The target was a PASTA domain-containing protein from Bacillota, possibly represented here by a single domain. Its binding site spanned several strands and the adjoining loops.

Target sequence: MDDIIDGLPETTNGKGVARNFESTGDFEQTIRDFDALNPIDVKEIQTKYGSGKVGKLSDGTTVVARPGSTTGGATLEIRVSNRKVYKIRY

Starting nanobody (VHH): EVQVVESGGGLVQPGGSLRLSCAASGFTFSYYIDVIAWYRQAPGNQHERVAIIQYDGNTKYRDSVKGRFTISRDNAKNTGYLQMNSLKSEDTAVYYCATELTPLSNDYYDKDYWGQGTQVTVSS

Numbering is sequential along each chain, not by an antibody scheme. The target's strands presented basic Arg66, Arg79, Lys87 and Arg89, acidic Glu22 and Glu77, and hydrophobic Ile45 and Val64, while its loops contributed Thr11, Thr12, Tyr49, Thr70 and Thr71.

All structures and changes in binding described here were predicted, not measured. Each design was made from, and compared with, the best one so far, called the parent. Residues belong to the nanobody unless assigned to the target.

## Design 1

The mutations p.Asp34Ile + p.Ile52Thr were predicted to destabilize the complex strongly. Asp34 in CDR1 had formed salt bridges with target Lys87 and Arg89 and a hydrogen bond with target Asn20, whereas Ile52 made only marginal contact. No reliable pose emerged, so the lost carboxylate was only a plausible cause.

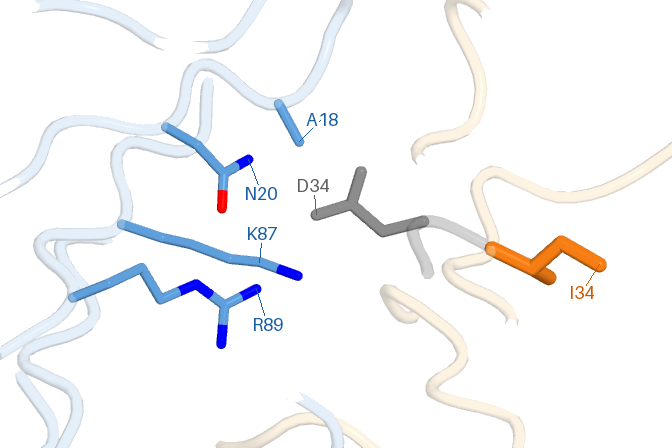
The p.Asp34Ile site, with the old side chain gray, the new one orange, and target Ala18, Asn20, Lys87 and Arg89 blue. These views use one predicted model apiece and draw its polar contacts as dashes; the description keeps to bonds found in a majority of the models.

## Design 2

In CDR3, p.Asn106Asp + p.Asp110Ser was predicted to stabilize the complex and became the parent. Asp110 had paired with target Arg79 and Lys87 but lay close to the like-charged target Glu77. Ser110 hydrogen-bonded to both Glu77 and Lys87. Relief of that repulsion may have outweighed the loss of the salt bridges and of Asn106's hydrogen bonds.

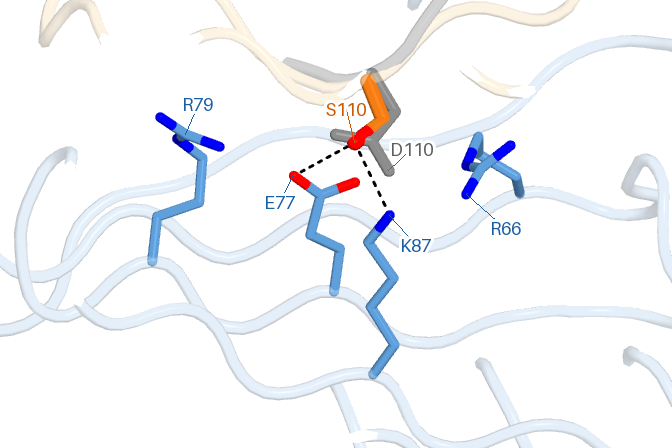
The p.Asp110Ser site with target Arg66, Glu77, Arg79 and Lys87.

## Design 3

Destabilization was predicted for p.Pro103Ser + p.Tyr109Gly. Tyr109 in CDR3 had rested against target Ile45 and Val64, a hydrophobic patch that glycine has no side chain to cover. Ser103 kept the backbone hydrogen bond to target Arg79 but lost proline's packing there.

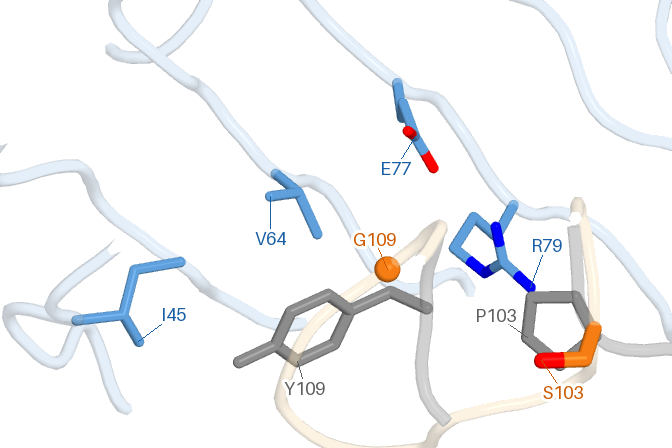
The p.Pro103Ser + p.Tyr109Gly sites with target Ile45, Val64, Glu77 and Arg79.

## Design 4

The pair p.Glu100Asn + p.Asp106Leu was predicted to destabilize the complex greatly. Glu100 in CDR3 had formed salt bridges with target Arg66, Lys87 and Arg89, while Asp106 only grazed the target. Neutralizing Glu100 seemed the likelier cause, although the variant could not be placed with confidence.

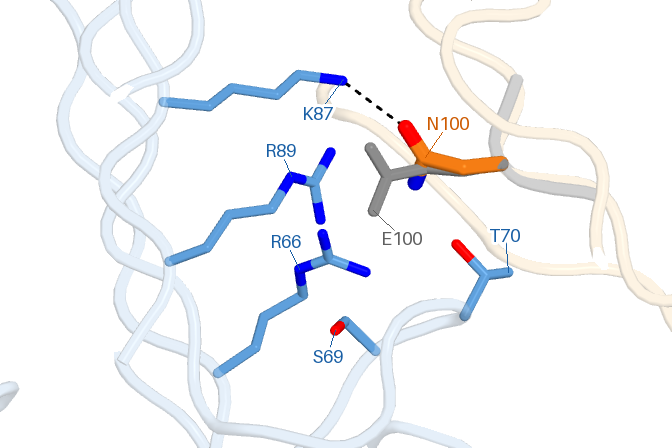
The p.Glu100Asn site with target Arg66, Thr70, Lys87 and Arg89.

## Design 5

With p.Pro103Asp + p.Tyr109Ile, the complex was predicted to be less stable. Ile109 still touched target Val64 but no longer Ile45, suggesting that hydrophobicity could not replace the ring's reach. Asp103 gave up packing against target Arg79 without gaining a salt bridge to it.

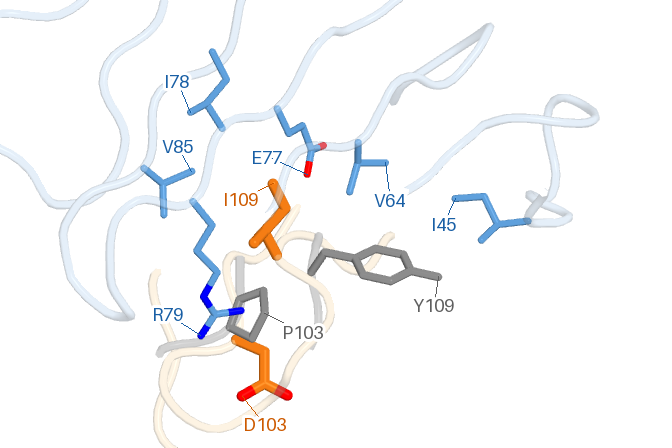
The p.Pro103Asp + p.Tyr109Ile sites with target Ile45, Val64, Arg79 and Val85.

## Design 6

The combination p.Asp107Ser + p.Lys111Gln was predicted to stabilize the complex and was carried forward. Neither CDR3 position made lasting contact with the target before or after its charge was removed, so the contacts did not explain the gain.

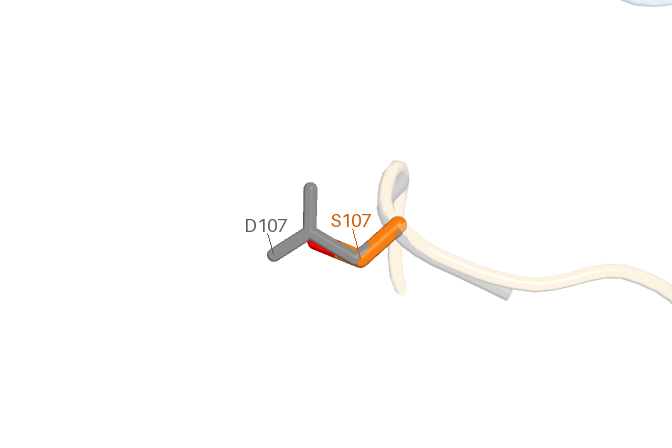
The p.Asp107Ser site, with no target residue near enough to draw.

## Design 7

Introducing p.Tyr32Phe + p.Tyr109Gln was predicted to destabilize the complex. Phe32 in CDR1 preserved the packing against target Val17 and Ala18. Gln109, like isoleucine earlier, reached target Val64 but not Ile45, again pointing to incomplete coverage of that patch.

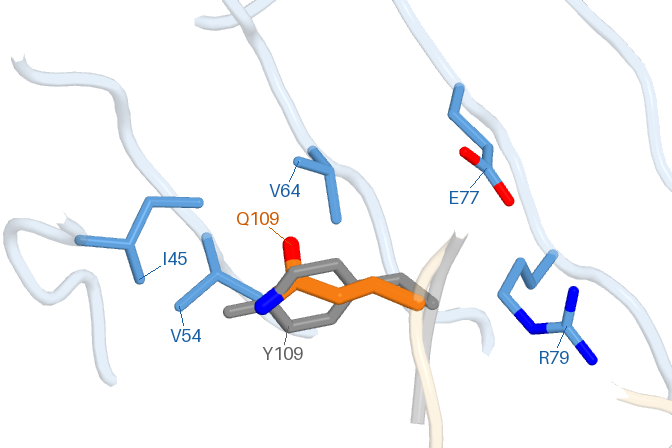
The p.Tyr109Gln site with target Ile45, Val54 and Val64.

## Design 8

A large destabilization was predicted for p.Lys60Asn + p.Asp112Arg. Lys60 in CDR2 had paired with target Glu22. Asp112 in CDR3 had paired with target Arg66 and hydrogen-bonded to target Tyr49 and the Thr70 backbone. No dependable pose was obtained, but both salt bridges would be lost, and Arg112 might repel Arg66.

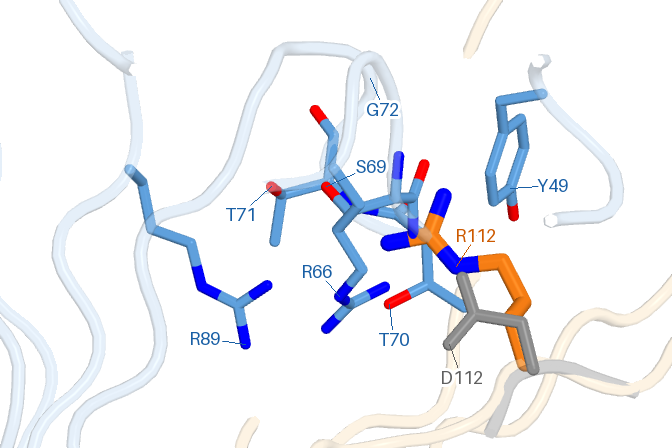
The p.Asp112Arg variant laid onto the parent's pose, with target Tyr49, Arg66, Thr70 and Arg89.

## Design 9

The mutations p.Ser107Asp + p.Ser110Gly were predicted to be strongly destabilizing. Gly110 retained the backbone hydrogen bond to target Glu77 but lacked the hydroxyl that had bonded to target Glu77 and Lys87. Asp107 made no persistent contact, yet it reversed part of design 6 and may also have contributed.

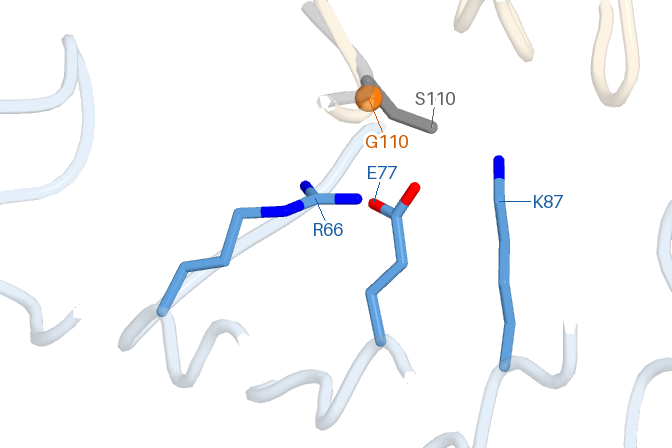
The p.Ser110Gly site with target Arg66, Glu77 and Lys87.

## Design 10

Stabilization was predicted for p.Gln54Phe + p.Ser105Thr, which became the parent. Gln54 in CDR2 had hydrogen-bonded to target Thr11 and touched target Asn20. Phe54 traded that bond for broader packing across target Thr11, Thr12, Asn20 and Thr71, where threonine methyl groups can suit an aromatic ring. Thr105 simply kept the backbone bond to target Arg79, so the ring was the likelier contributor, though it was not tested alone.

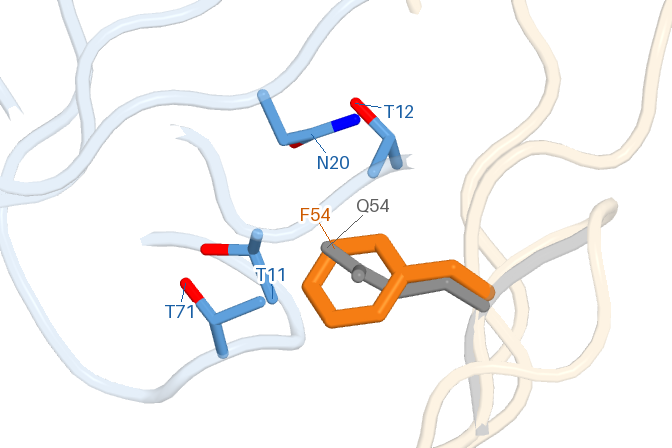
The p.Gln54Phe site with target Thr11, Thr12, Asn20 and Thr71.

## Design 11

The pair p.Ile52Asn + p.Ala98Thr was predicted to destabilize the complex. In this parent, Ile52 in CDR2 leaned against target Thr71, which polar Asn52 hardly reached. Position 98 stayed marginal, while Glu100 lost contacts with target Thr70 and Asp112 gained a hydrogen bond to it. A poorer fit to this loop may have been responsible.

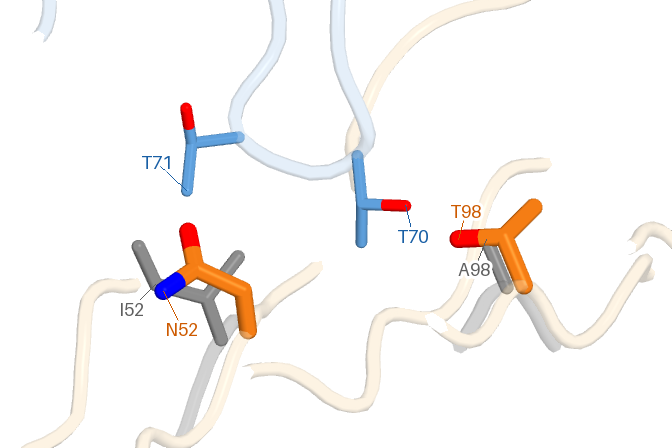
The p.Ile52Asn + p.Ala98Thr sites with target Thr70 and Thr71.

## Design 12

With p.Thr102Ile + p.Asp112Phe, the complex was predicted to be far less stable. Ile102 in CDR3 added packing but lost the hydrogen bond to target Lys87. Phe112 merely brushed target Arg66, forfeiting the salt bridge and the bonds to target Tyr49 and Thr70. Nonpolar bulk appeared to be a poor substitute for these polar interactions.

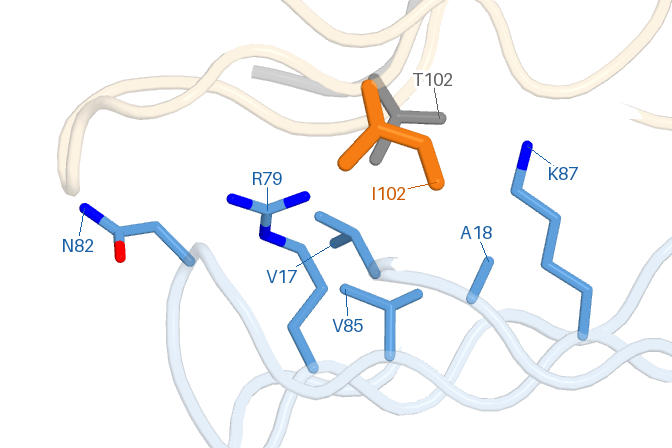
The p.Thr102Ile site with target Ala18, Val85 and Lys87.

## Design 13

The combination p.Ile52His + p.Leu104Glu was predicted to be destabilizing. His52 maintained contact with target Thr71, but Glu104 in CDR3 lost leucine's packing against target Val17 and Arg83 and formed no salt bridge in return. The pairing of Lys60 with target Glu22 also disappeared, so the cost may have been shared.

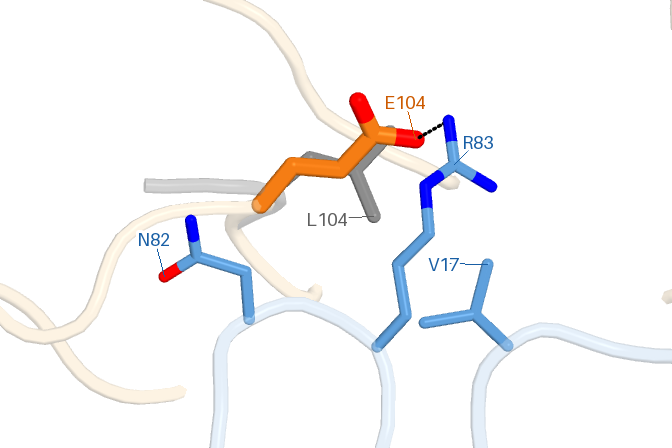
The p.Leu104Glu site with target Val17, Asn82 and Arg83.

## Design 14

Severe destabilization was predicted for p.Thr102Arg + p.Tyr108Thr. Arg102 lost the hydrogen bond to target Lys87 and brought positive charge close to target Arg79, while Asp34 lost its bond to target Asn20. A new hydrogen bond from Thr108 to Arg79 apparently did not offset these losses and the likely repulsion.

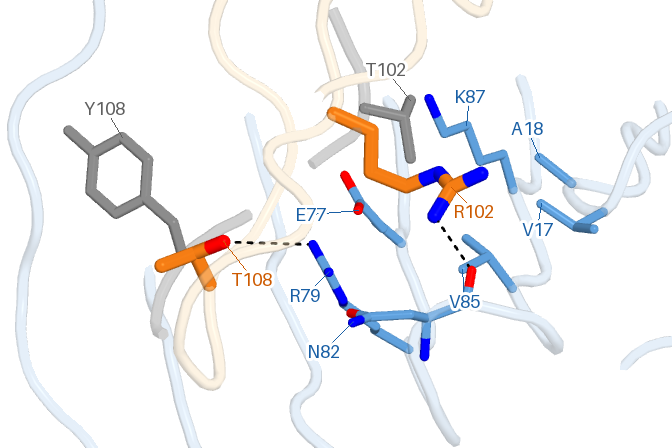
The p.Thr102Arg + p.Tyr108Thr sites with target Arg79, Asn82, Val85 and Lys87.

## Design 15

Introducing p.Phe54Thr + p.Ser110Lys was predicted to destabilize the complex greatly. Neither new residue held a consistent contact, so both the ring's packing and serine's bonds to target Glu77 and Lys87 were gone. Lysine may have been too long, or repelled by the basic residues around Glu77.

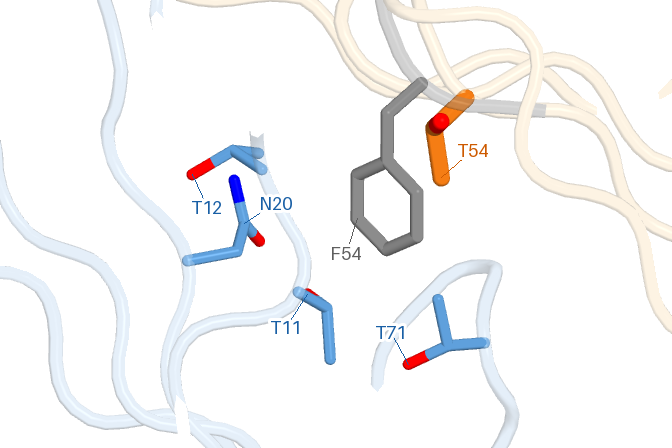
The p.Phe54Thr site with target Thr11, Thr12, Asn20 and Thr71.

## Design 16

The mutations p.Thr102Tyr + p.Tyr108Glu were predicted to leave stability essentially unchanged, and the parent was retained. Tyr102 exchanged the bond to target Lys87 for wider packing and hydrogen bonds to target Arg79 and the Ser81 backbone. Glu108 kept the backbone bond to Arg79, while Leu104 lost contact with target Val17. Gains and losses may have balanced.

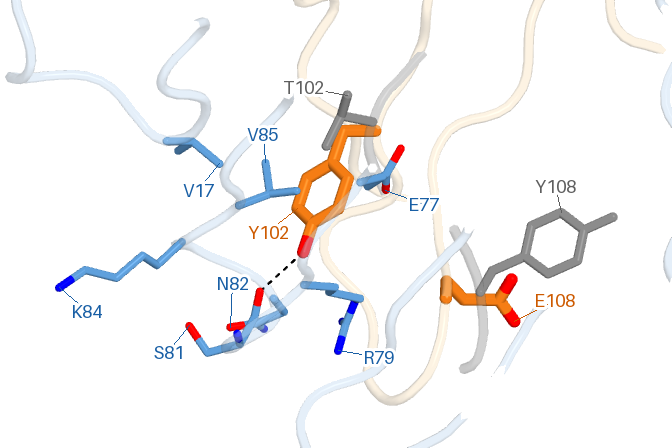
The p.Thr102Tyr + p.Tyr108Glu sites with target Val17, Arg79, Ser81, Asn82 and Val85.

## Design 17

For p.Asp34Ile + p.Leu104Tyr, the prediction was a strong destabilization. Ile34 still packed against target Ala18 and Lys87 but lost the salt bridges and the bond to target Asn20. Tyr104 lost leucine's packing against target Val17 and Arg83. Together with design 1, this suggested a need for the carboxylate at 34, although neither design isolated it.

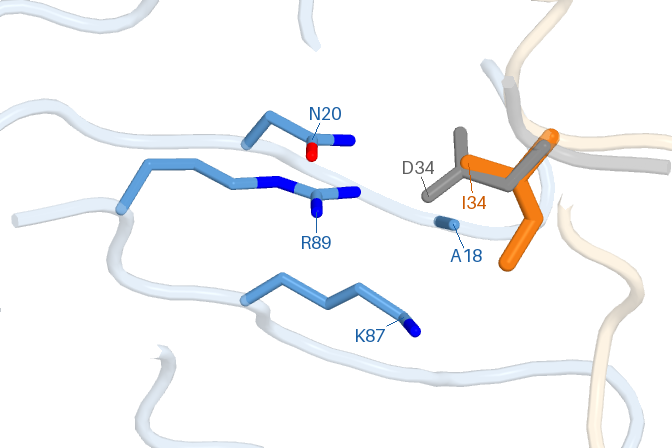
The p.Asp34Ile site with target Ala18, Asn20, Lys87 and Arg89.

## Final design and target preferences

Design 10 was the best overall and was predicted to form a far more stable complex than the starting nanobody. It carried p.Gln54Phe + p.Ser105Thr + p.Asn106Asp + p.Asp107Ser + p.Asp110Ser + p.Lys111Gln.

Final sequence: EVQVVESGGGLVQPGGSLRLSCAASGFTFSYYIDVIAWYRQAPGNQHERVAIIFYDGNTKYRDSVKGRFTISRDNAKNTGYLQMNSLKSEDTAVYYCATELTPLTDSYYSQDYWGQGTQVTVSS

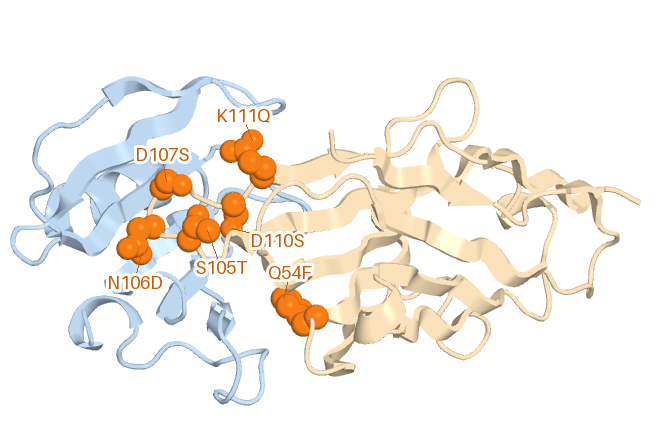
The final complex, with the target pale blue, the nanobody pale orange, and side chains differing from the start as orange spheres.

Because mutations came in pairs, individual preferences remained inferences. The predictions favored acidic side chains at 34, 100 and 112, facing the target's cluster of Arg66, Lys87 and Arg89. At 110, where target Glu77 adjoined that cluster, they favored a small, neutral hydroxyl able to bond to both charges.

Around this polar center, they favored an aromatic ring at 54 against the target's threonines, a tyrosine at 109 spanning target Ile45 and Val64, and aliphatic residues at 52 and 104. Positions 103, 105 and 108 held target Arg79 through their backbones, and 102 accommodated hydroxyl-bearing threonine or tyrosine.

The predictions disfavored removing the key carboxylates, placing positive charge at 102, 110 or 112, deleting the hydroxyl at 110, and shortening the side chain at 54 or 109.